# Mutating a minibinder against an XRE family transcriptional regulator

The starting design is a 76-residue minibinder that lays its first helix against the target, an XRE family transcriptional regulator.

Target sequence: MQTEDSQKVIKRFFEALRYLKDEKIIRGKQTFTRAHEINRWNMNTLEKDPSRDIFQAAWLTYLVNDYGVSATWLLTGRGDILLYKKDKSGTEGKK

Starting design: NLYEGMSPKEIEIEQLALTLDPLFFLRIQIRGNYYREGSGAPPEVKERAAYTVKSINQTIDVLLAREKSLEEELAQ

Modelled complex:
């Protein structure tokens, strides 16, 4: 069973995936699970119940290294979700 | 037989997903490695990367539209 603090980190992990999808950076959770060879059933189970002993710390590393998600935000909830927020692609202000 | 029990439209939808997901991920990698502020890539590499991302975006748009069309046909 995952501890309460670990479950908070896991919930932010899913918030990040949702954010990436909403920003059209990923197509959906399957973009992430295919790229990183993660079982989609396990991912869906963990999303419904973050207390399950399914999560791997490497999944955070993938978000940070490949997707530019803030490690500080993932671990603590503080700061911006993306490291490159002001240069984020898809901003209409950049033409 | 990877497609056993699937109609031609269902097969194409699966093939589109298998193509689209890697395209989305490749675009992420190119943006992160060569576009992002603070990247050390030379200007000519950044310019080629920008062109490649534009091409990937155009392909994604076409394939997403095809996927949606097939999904709507199956829902009828």
């Amino acid at each position: 069973m995952q501890t309460e603090d670990s479950q908070k980190v896991i919930k932010r992990f899913f918030e990040a995936l949702r954010y990436l999808k909403d920003e059209k950076i990923i197509r959906g959770k399957q973009t992430f699970t295919r790229a990183h060879e993660i079982n989609r059933w396990n991912m869906n189970t963990l999303e419904k119940d973050p207390s399950r002993d399914i999560f791997q710390a490497a999944w955070l590393t993938y978000l940070v290294n490949d997707y530019g998600v803030s490690a500080t935000w993932l671990l603590t909830g503080r700061g911006d979700i993306l490291l490159y927020k002001k240069d984020k692609s898809g901003t209409e202000g950049k033409k | 037989n990877l497609y056993e029990g699937m109609s031609p439209k269902e097969i194409e939808i699966e093939q589109l997903a298998l193509t689209l997901d890697p395209l989305f991920f490749l675009r992420i990698q190119i943006r992160g490695n060569y576009y992002r502020e603070g990247s050390g890539a030379p200007p000519e590499v950044k310019e080629r990367a920008a062109y490649t991302v534009k091409s990937i975006n155009q392909t994604i748009d076409v394939l997403l539209a095809r996927e949606k069309s097939l999904e709507e046909e199956l829902a009828q």

Binder F24, F25 and I28 cover a patch that includes target I25, I26 and Y67. Alongside, the binder's acidic E14, D21 and E67 form salt bridges with target arginines R27 and R34. The binder has its own R27, which hydrogen-bonds to the backbone of target K24.

All structures and effects here come from a prediction model rather than measurement, so real binding may differ. Each variant is made from the best design so far, called the parent sequence.

## F to S at position 25

Q: Is it true that F to S at position 25 would leave binding unaffected?

A: No, predicted binding drops sharply. Binder F25 rests against target A35, H36, D66 and Y67, whereas the serine variant has no reliable placement. A small polar side chain probably cannot replace the ring's broad nonpolar surface.

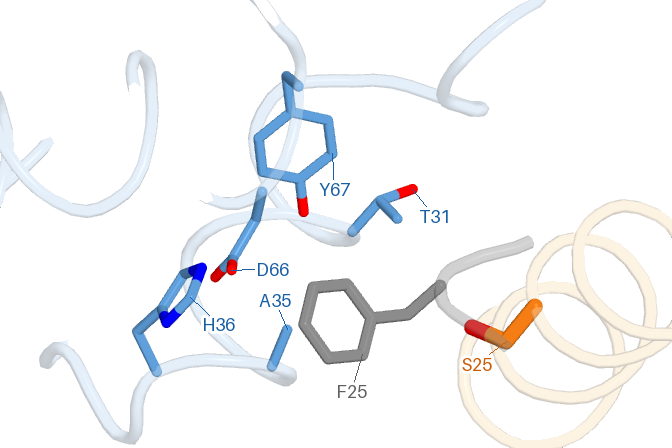
F to S at position 25, with the old side chain gray, the new one orange, and target T31, A35, H36, D66 and Y67 blue. Dashes in these pictures mark polar contacts in a single prediction; the description keeps to bonds found in a majority of the models.

## Y to L at position 35

Q: Can the variant with Y to L at position 35 out-bind the parent sequence?

A: Yes, it is predicted to, and it becomes the parent sequence. Neither residue at this first-helix position holds a steady contact with the target, so contacts do not explain the gain. Leucine may simply favor the helix.

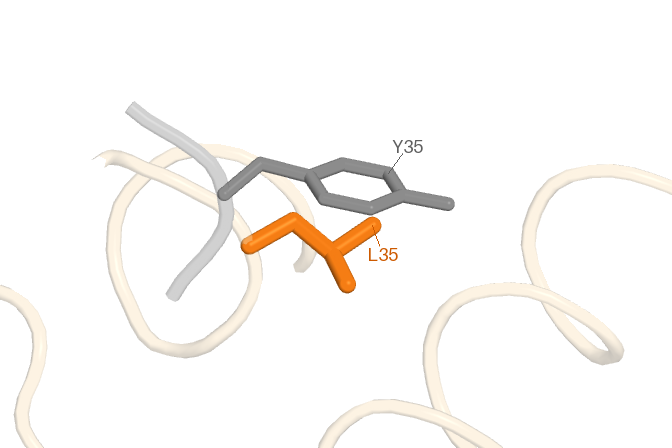
Y to L at position 35, with no target residue near enough to draw.

## R to W at position 27

Q: Is R to W at position 27 an upgrade?

A: No, it's a large predicted downgrade. Binder R27 donates a hydrogen bond to the backbone of target K24, and with tryptophan the docking becomes uncertain. The rigid ring likely cannot copy arginine's flexible reach.

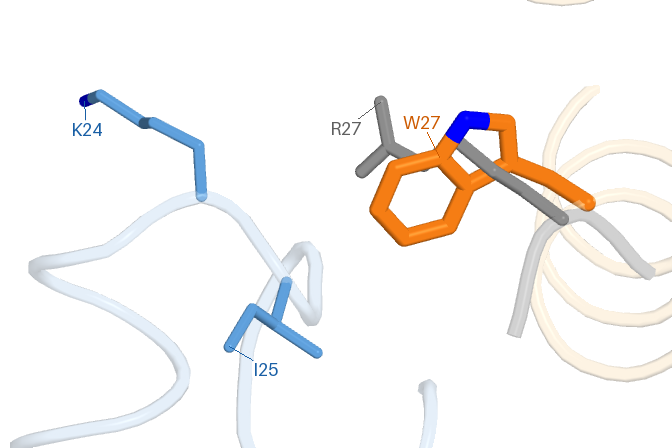
R to W at position 27, overlaid on the earlier pose beside target K24 and I25.

## F to K at position 24

Q: Would F to K at position 24 leave binding unchanged?

A: No, modelled binding falls steeply. Binder F24 lies against the target loop at I25, I26 and R27; the lysine variant finds no convincing fit. Lysine presumably covers the isoleucines poorly and brings positive charge near the arginine.

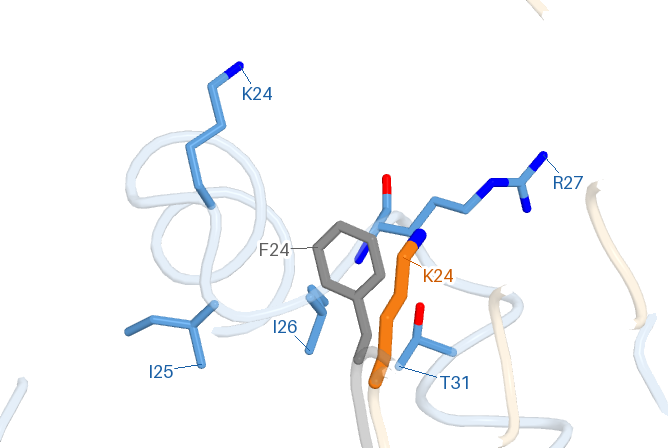
F to K at position 24, overlaid on the earlier pose with target K24, I25, I26, R27 and T31.

## E to F at position 67

Q: Can E to F at position 67 beat the parent sequence?

A: No, it falls far short in the prediction. Binder E67, on the second helix, forms a salt bridge with target R27. Phenylalanine has no charge to offer, which may be why this variant cannot be placed reliably.

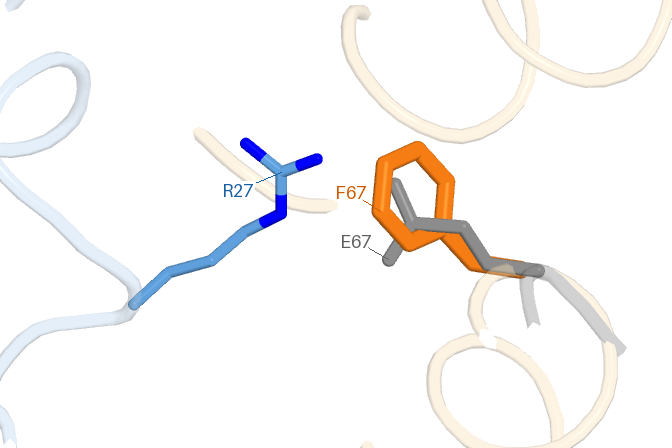
E to F at position 67, overlaid on the earlier pose beside target R27.

## R to M at position 27, I to H at position 28, E to K at position 67

Q: Are these three mutations an upgrade together?

A: No, they're a severe computed downgrade, with no dependable pose. In the parent sequence, R27 bonds to the target K24 backbone, I28 touches target I25 and Y67, and E67 pairs with target R27. A lost hydrogen bond, added polarity and a reversed charge could each contribute.

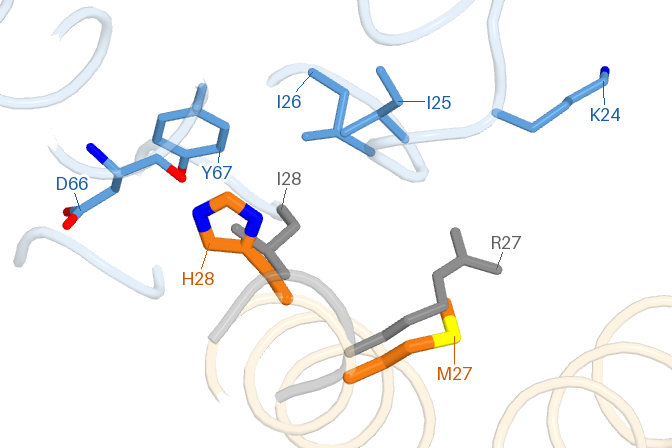
I to H at position 28 and R to M at position 27, overlaid on the earlier pose with target K24, I25, I26, D66 and Y67.

## D to S at position 21, F to L at position 25, R to I at position 36

Q: Is it true that this combination would make no difference?

A: No, expected binding drops greatly, and the docking is unresolved. Binder D21 engages target R27, Q30, T31 and R34, while binder F25 meets target A35, H36 and Y67, and loop residue R36 touches target Y84. Losing the acid is a plausible cause, but no mutation is isolated.

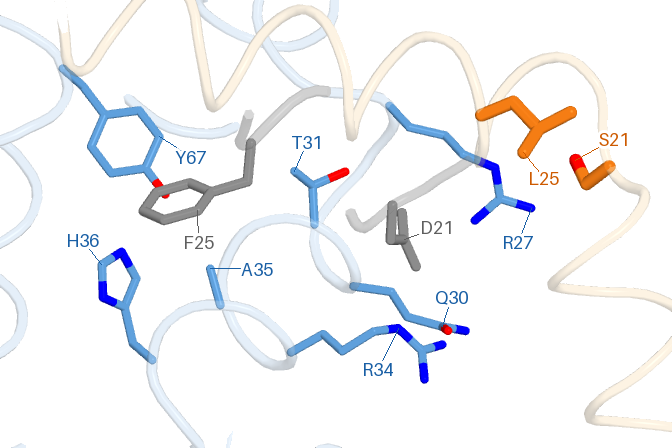
F to L at position 25 and D to S at position 21, overlaid on the earlier pose near target R27, T31, R34, H36 and Y67.

## L to R at position 18, I to F at position 28, G to V at position 32

Q: Can this variant out-bind the parent sequence?

A: Yes, in the model it can, and all three mutations carry forward. Binder F28 keeps isoleucine's contacts with target I25 and Y67 and adds Y84. Binder V32 also reaches target Y84, where glycine has no steady contact, and binder R18 leans on target R34, which leucine only grazes.

The pose shifts: binder F24 gains target K24, binder D21 loses its bridge to target R27, and binder F25 leaves target A35 and H36. Fuller nonpolar coverage of target Y84 may outweigh these losses, though the credit belongs to the set.

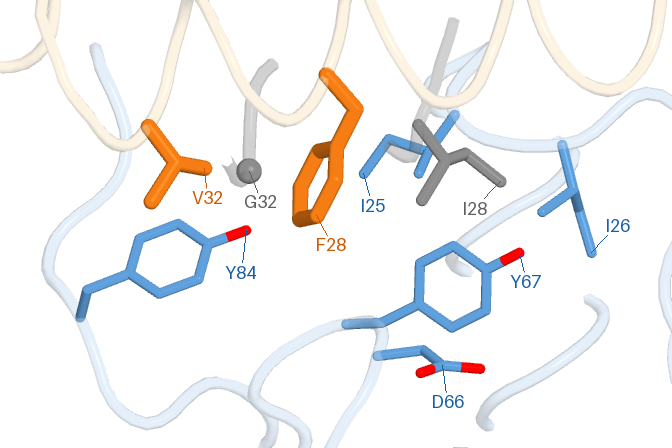
I to F at position 28 and G to V at position 32, with target I25, I26, D66, Y67 and Y84.

## F to Y at position 28, V to F at position 32, V to A at position 53

Q: Is this set an upgrade?

A: No, it's a major predicted downgrade, leaving no trustworthy pose. Binder F28 and V32 both sit against target Y84, so enlarging both may crowd it. Binder V53 has no steady target contact, but shrinking it could loosen the fold.

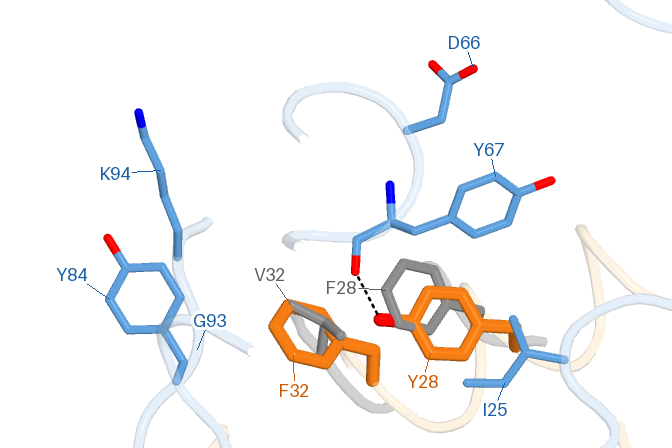
F to Y at position 28 and V to F at position 32, near target I25, D66, Y67 and Y84.

## L to I at position 20

Q: Would L to I at position 20 leave binding unaffected?

A: Yes, predicted binding is essentially unaffected, and L20 stays. Both side chains rest against target R27, and their similar size and nonpolar character probably serve equally well.

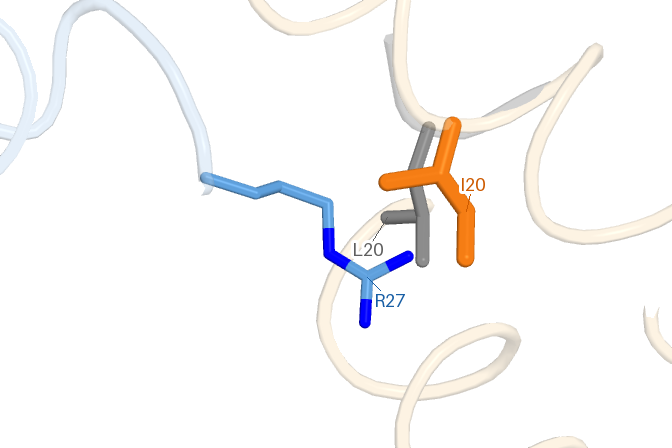
L to I at position 20, beside target R27.

## L to E at position 64

Q: Can L to E at position 64 outdo the parent sequence?

A: Yes, computed binding improves, and E64 is kept. Leucine on the second helix only brushes target R27, whereas glutamate forms a salt bridge with it. Joining binder E67 around that positive charge likely explains the gain.

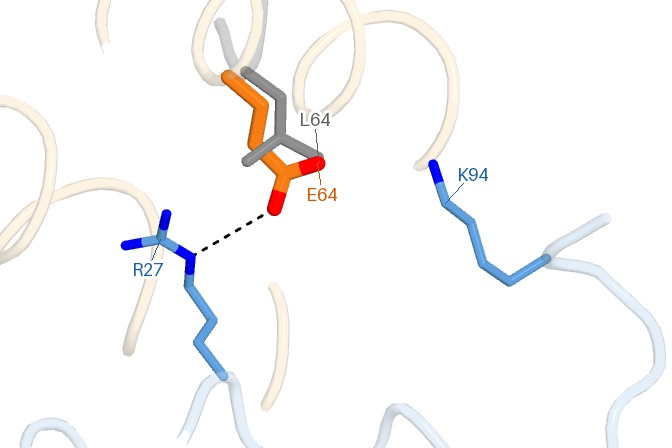
L to E at position 64, with target R27 and K94.

## F to R at position 24, F to M at position 25, F to Y at position 28

Q: Is replacing these phenylalanines an upgrade?

A: No, it's a large modelled downgrade. Binder R24 gives up target K24, I25 and I26 and puts positive charge beside target R27. Binder M25 retains target D66 and Y67, and binder Y28 hydrogen-bonds to target Y84 and the Y67 backbone. As the pose shifts, target R27 loses binder L20 and E64 and pairs with E71. Repulsion and lost packing may outweigh the new bonds.

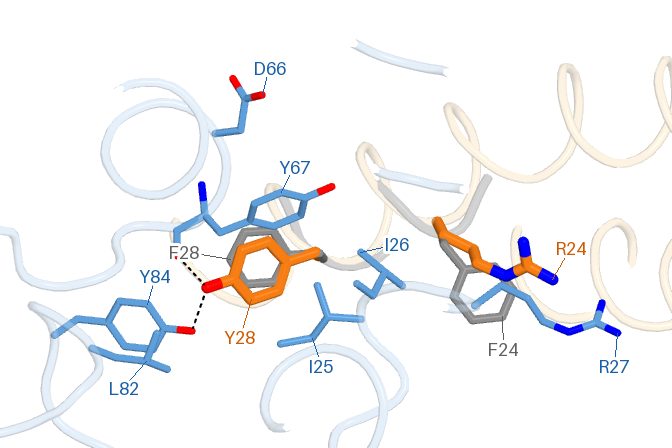
F to Y at position 28 and F to R at position 24, near target I25, I26, R27, Y67 and Y84.

## E to W at position 14, R to M at position 31, E to T at position 67

Q: Is it true that these mutations would leave binding as it is?

A: No, predicted binding drops. Binder T67 scarcely reaches target R27, so the lost E67 salt bridge is a likely contributor. Binder position 14 loses a faint touch on target R34, and position 31 has no steady contact either way. Elsewhere, binder R18 leaves target R34 and binder E37 meets target K88.

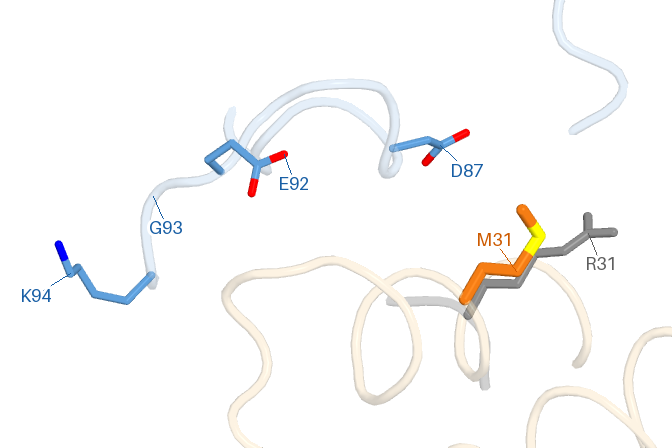
R to M at position 31, with target D87, E92, G93 and K94.

## D to Y at position 61

Q: Can the variant with D to Y at position 61 out-bind the parent sequence?

A: Yes, it is expected to, and Y61 carries forward. Neither side chain at this second-helix position touches the target consistently, so the contacts leave this gain unexplained.

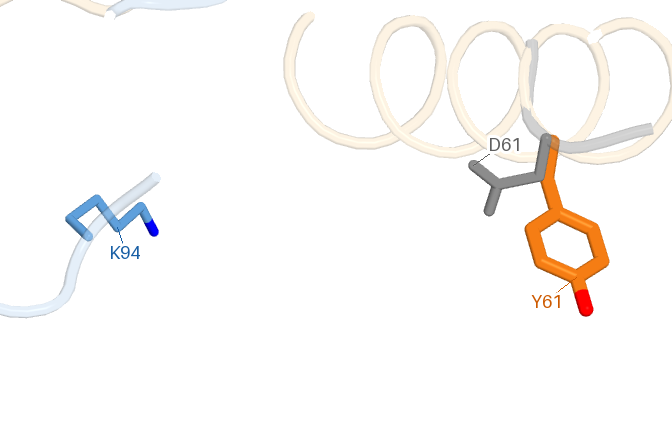
D to Y at position 61, with target K94.

## F to I at position 28, R to W at position 31, R to Y at position 36

Q: Is this combination an upgrade?

A: No, it's a steep predicted downgrade. Binder I28 loses target Y84, although binder Y36 settles against it more fully than arginine does, and binder W31 just skims target E92. Binder E14 and D21 gain bridges to target R34 and R27 respectively, while binder R18 trades packing for a like-charge approach to target R34. Losing the F28 ring may account for part of the drop.

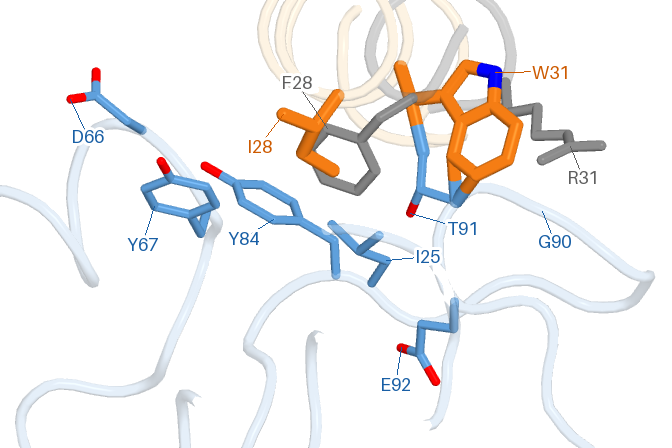
F to I at position 28 and R to W at position 31, near target I25, Y67, Y84 and E92.

## F to V at position 28

Q: Would F to V at position 28 leave binding unchanged?

A: No, computed binding drops. Valine keeps target I25 and Y67 but misses Y84. Binder D21 regains contacts with target R27 and R34, while binder R18 stops packing against target R34 yet stays near its like charge. This single mutation suggests that phenylalanine's reach matters.

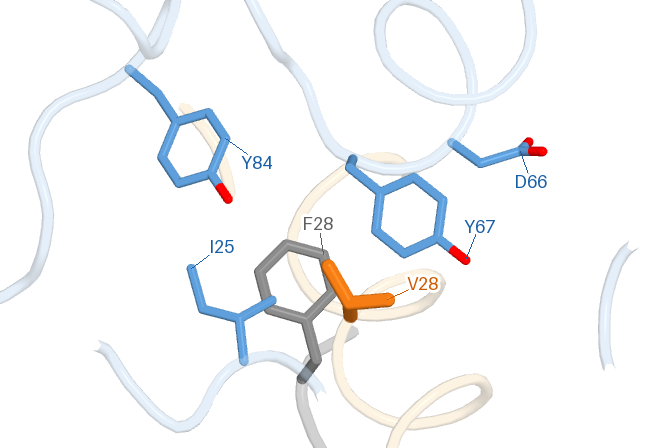
F to V at position 28, with target I25, D66, Y67 and Y84.

## Q to K at position 29

Q: Can Q to K at position 29 beat the parent sequence?

A: No, it ties in the prediction, and Q29 stays. Both residues only graze target D66. Lysine forms no salt bridge, so a nearby opposite charge is apparently not enough.

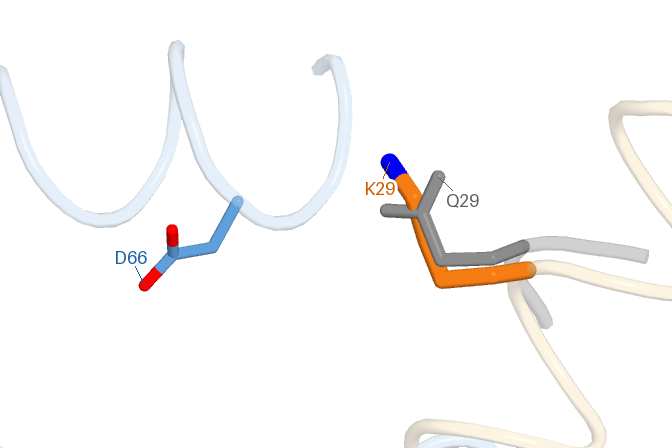
Q to K at position 29, beside target D66.

## The best design and what the target wants

The best design carries R18, F28, V32, L35, Y61 and E64. Its interface is confidently modelled, and it is predicted to bind far better than the start.

Final sequence: NLYEGMSPKEIEIEQLARTLDPLFFLRFQIRVNYLREGSGAPPEVKERAAYTVKSINQTIYVLEAREKSLEEELAQ

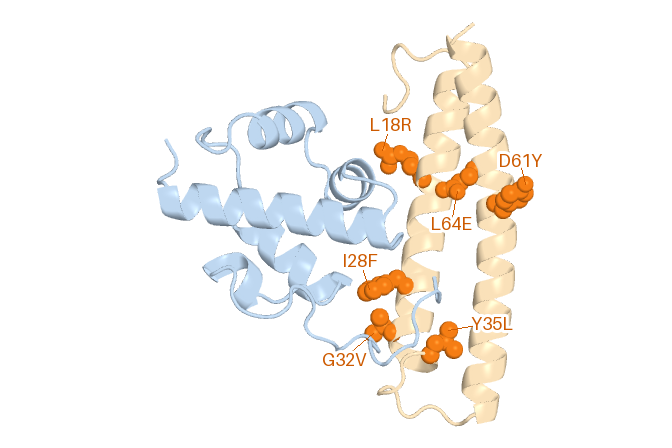
The whole final complex, with the target pale blue, the binder pale orange, and side chains that differ from the start as orange spheres.

The predictions favor a nonpolar face on the binder's first helix: F24 against the target loop from K24 to R27, F25 against target D66 and Y67, and F28 spanning target I25, Y67 and Y84, with a compact V32 alongside. Binder position 20 accepts leucine or isoleucine.

Around that face, they favor acids that meet the target's arginines: binder D21 at target R34 and T31, and binder E64 and E67 at target R27. They also favor keeping binder R27 for its hydrogen bond to the target K24 backbone.

The changes they disfavor in the binder are positive charge at position 24, a small polar residue at 25, a bulky ring at 27, a shorter side chain at 28, and loss of the acid at 67.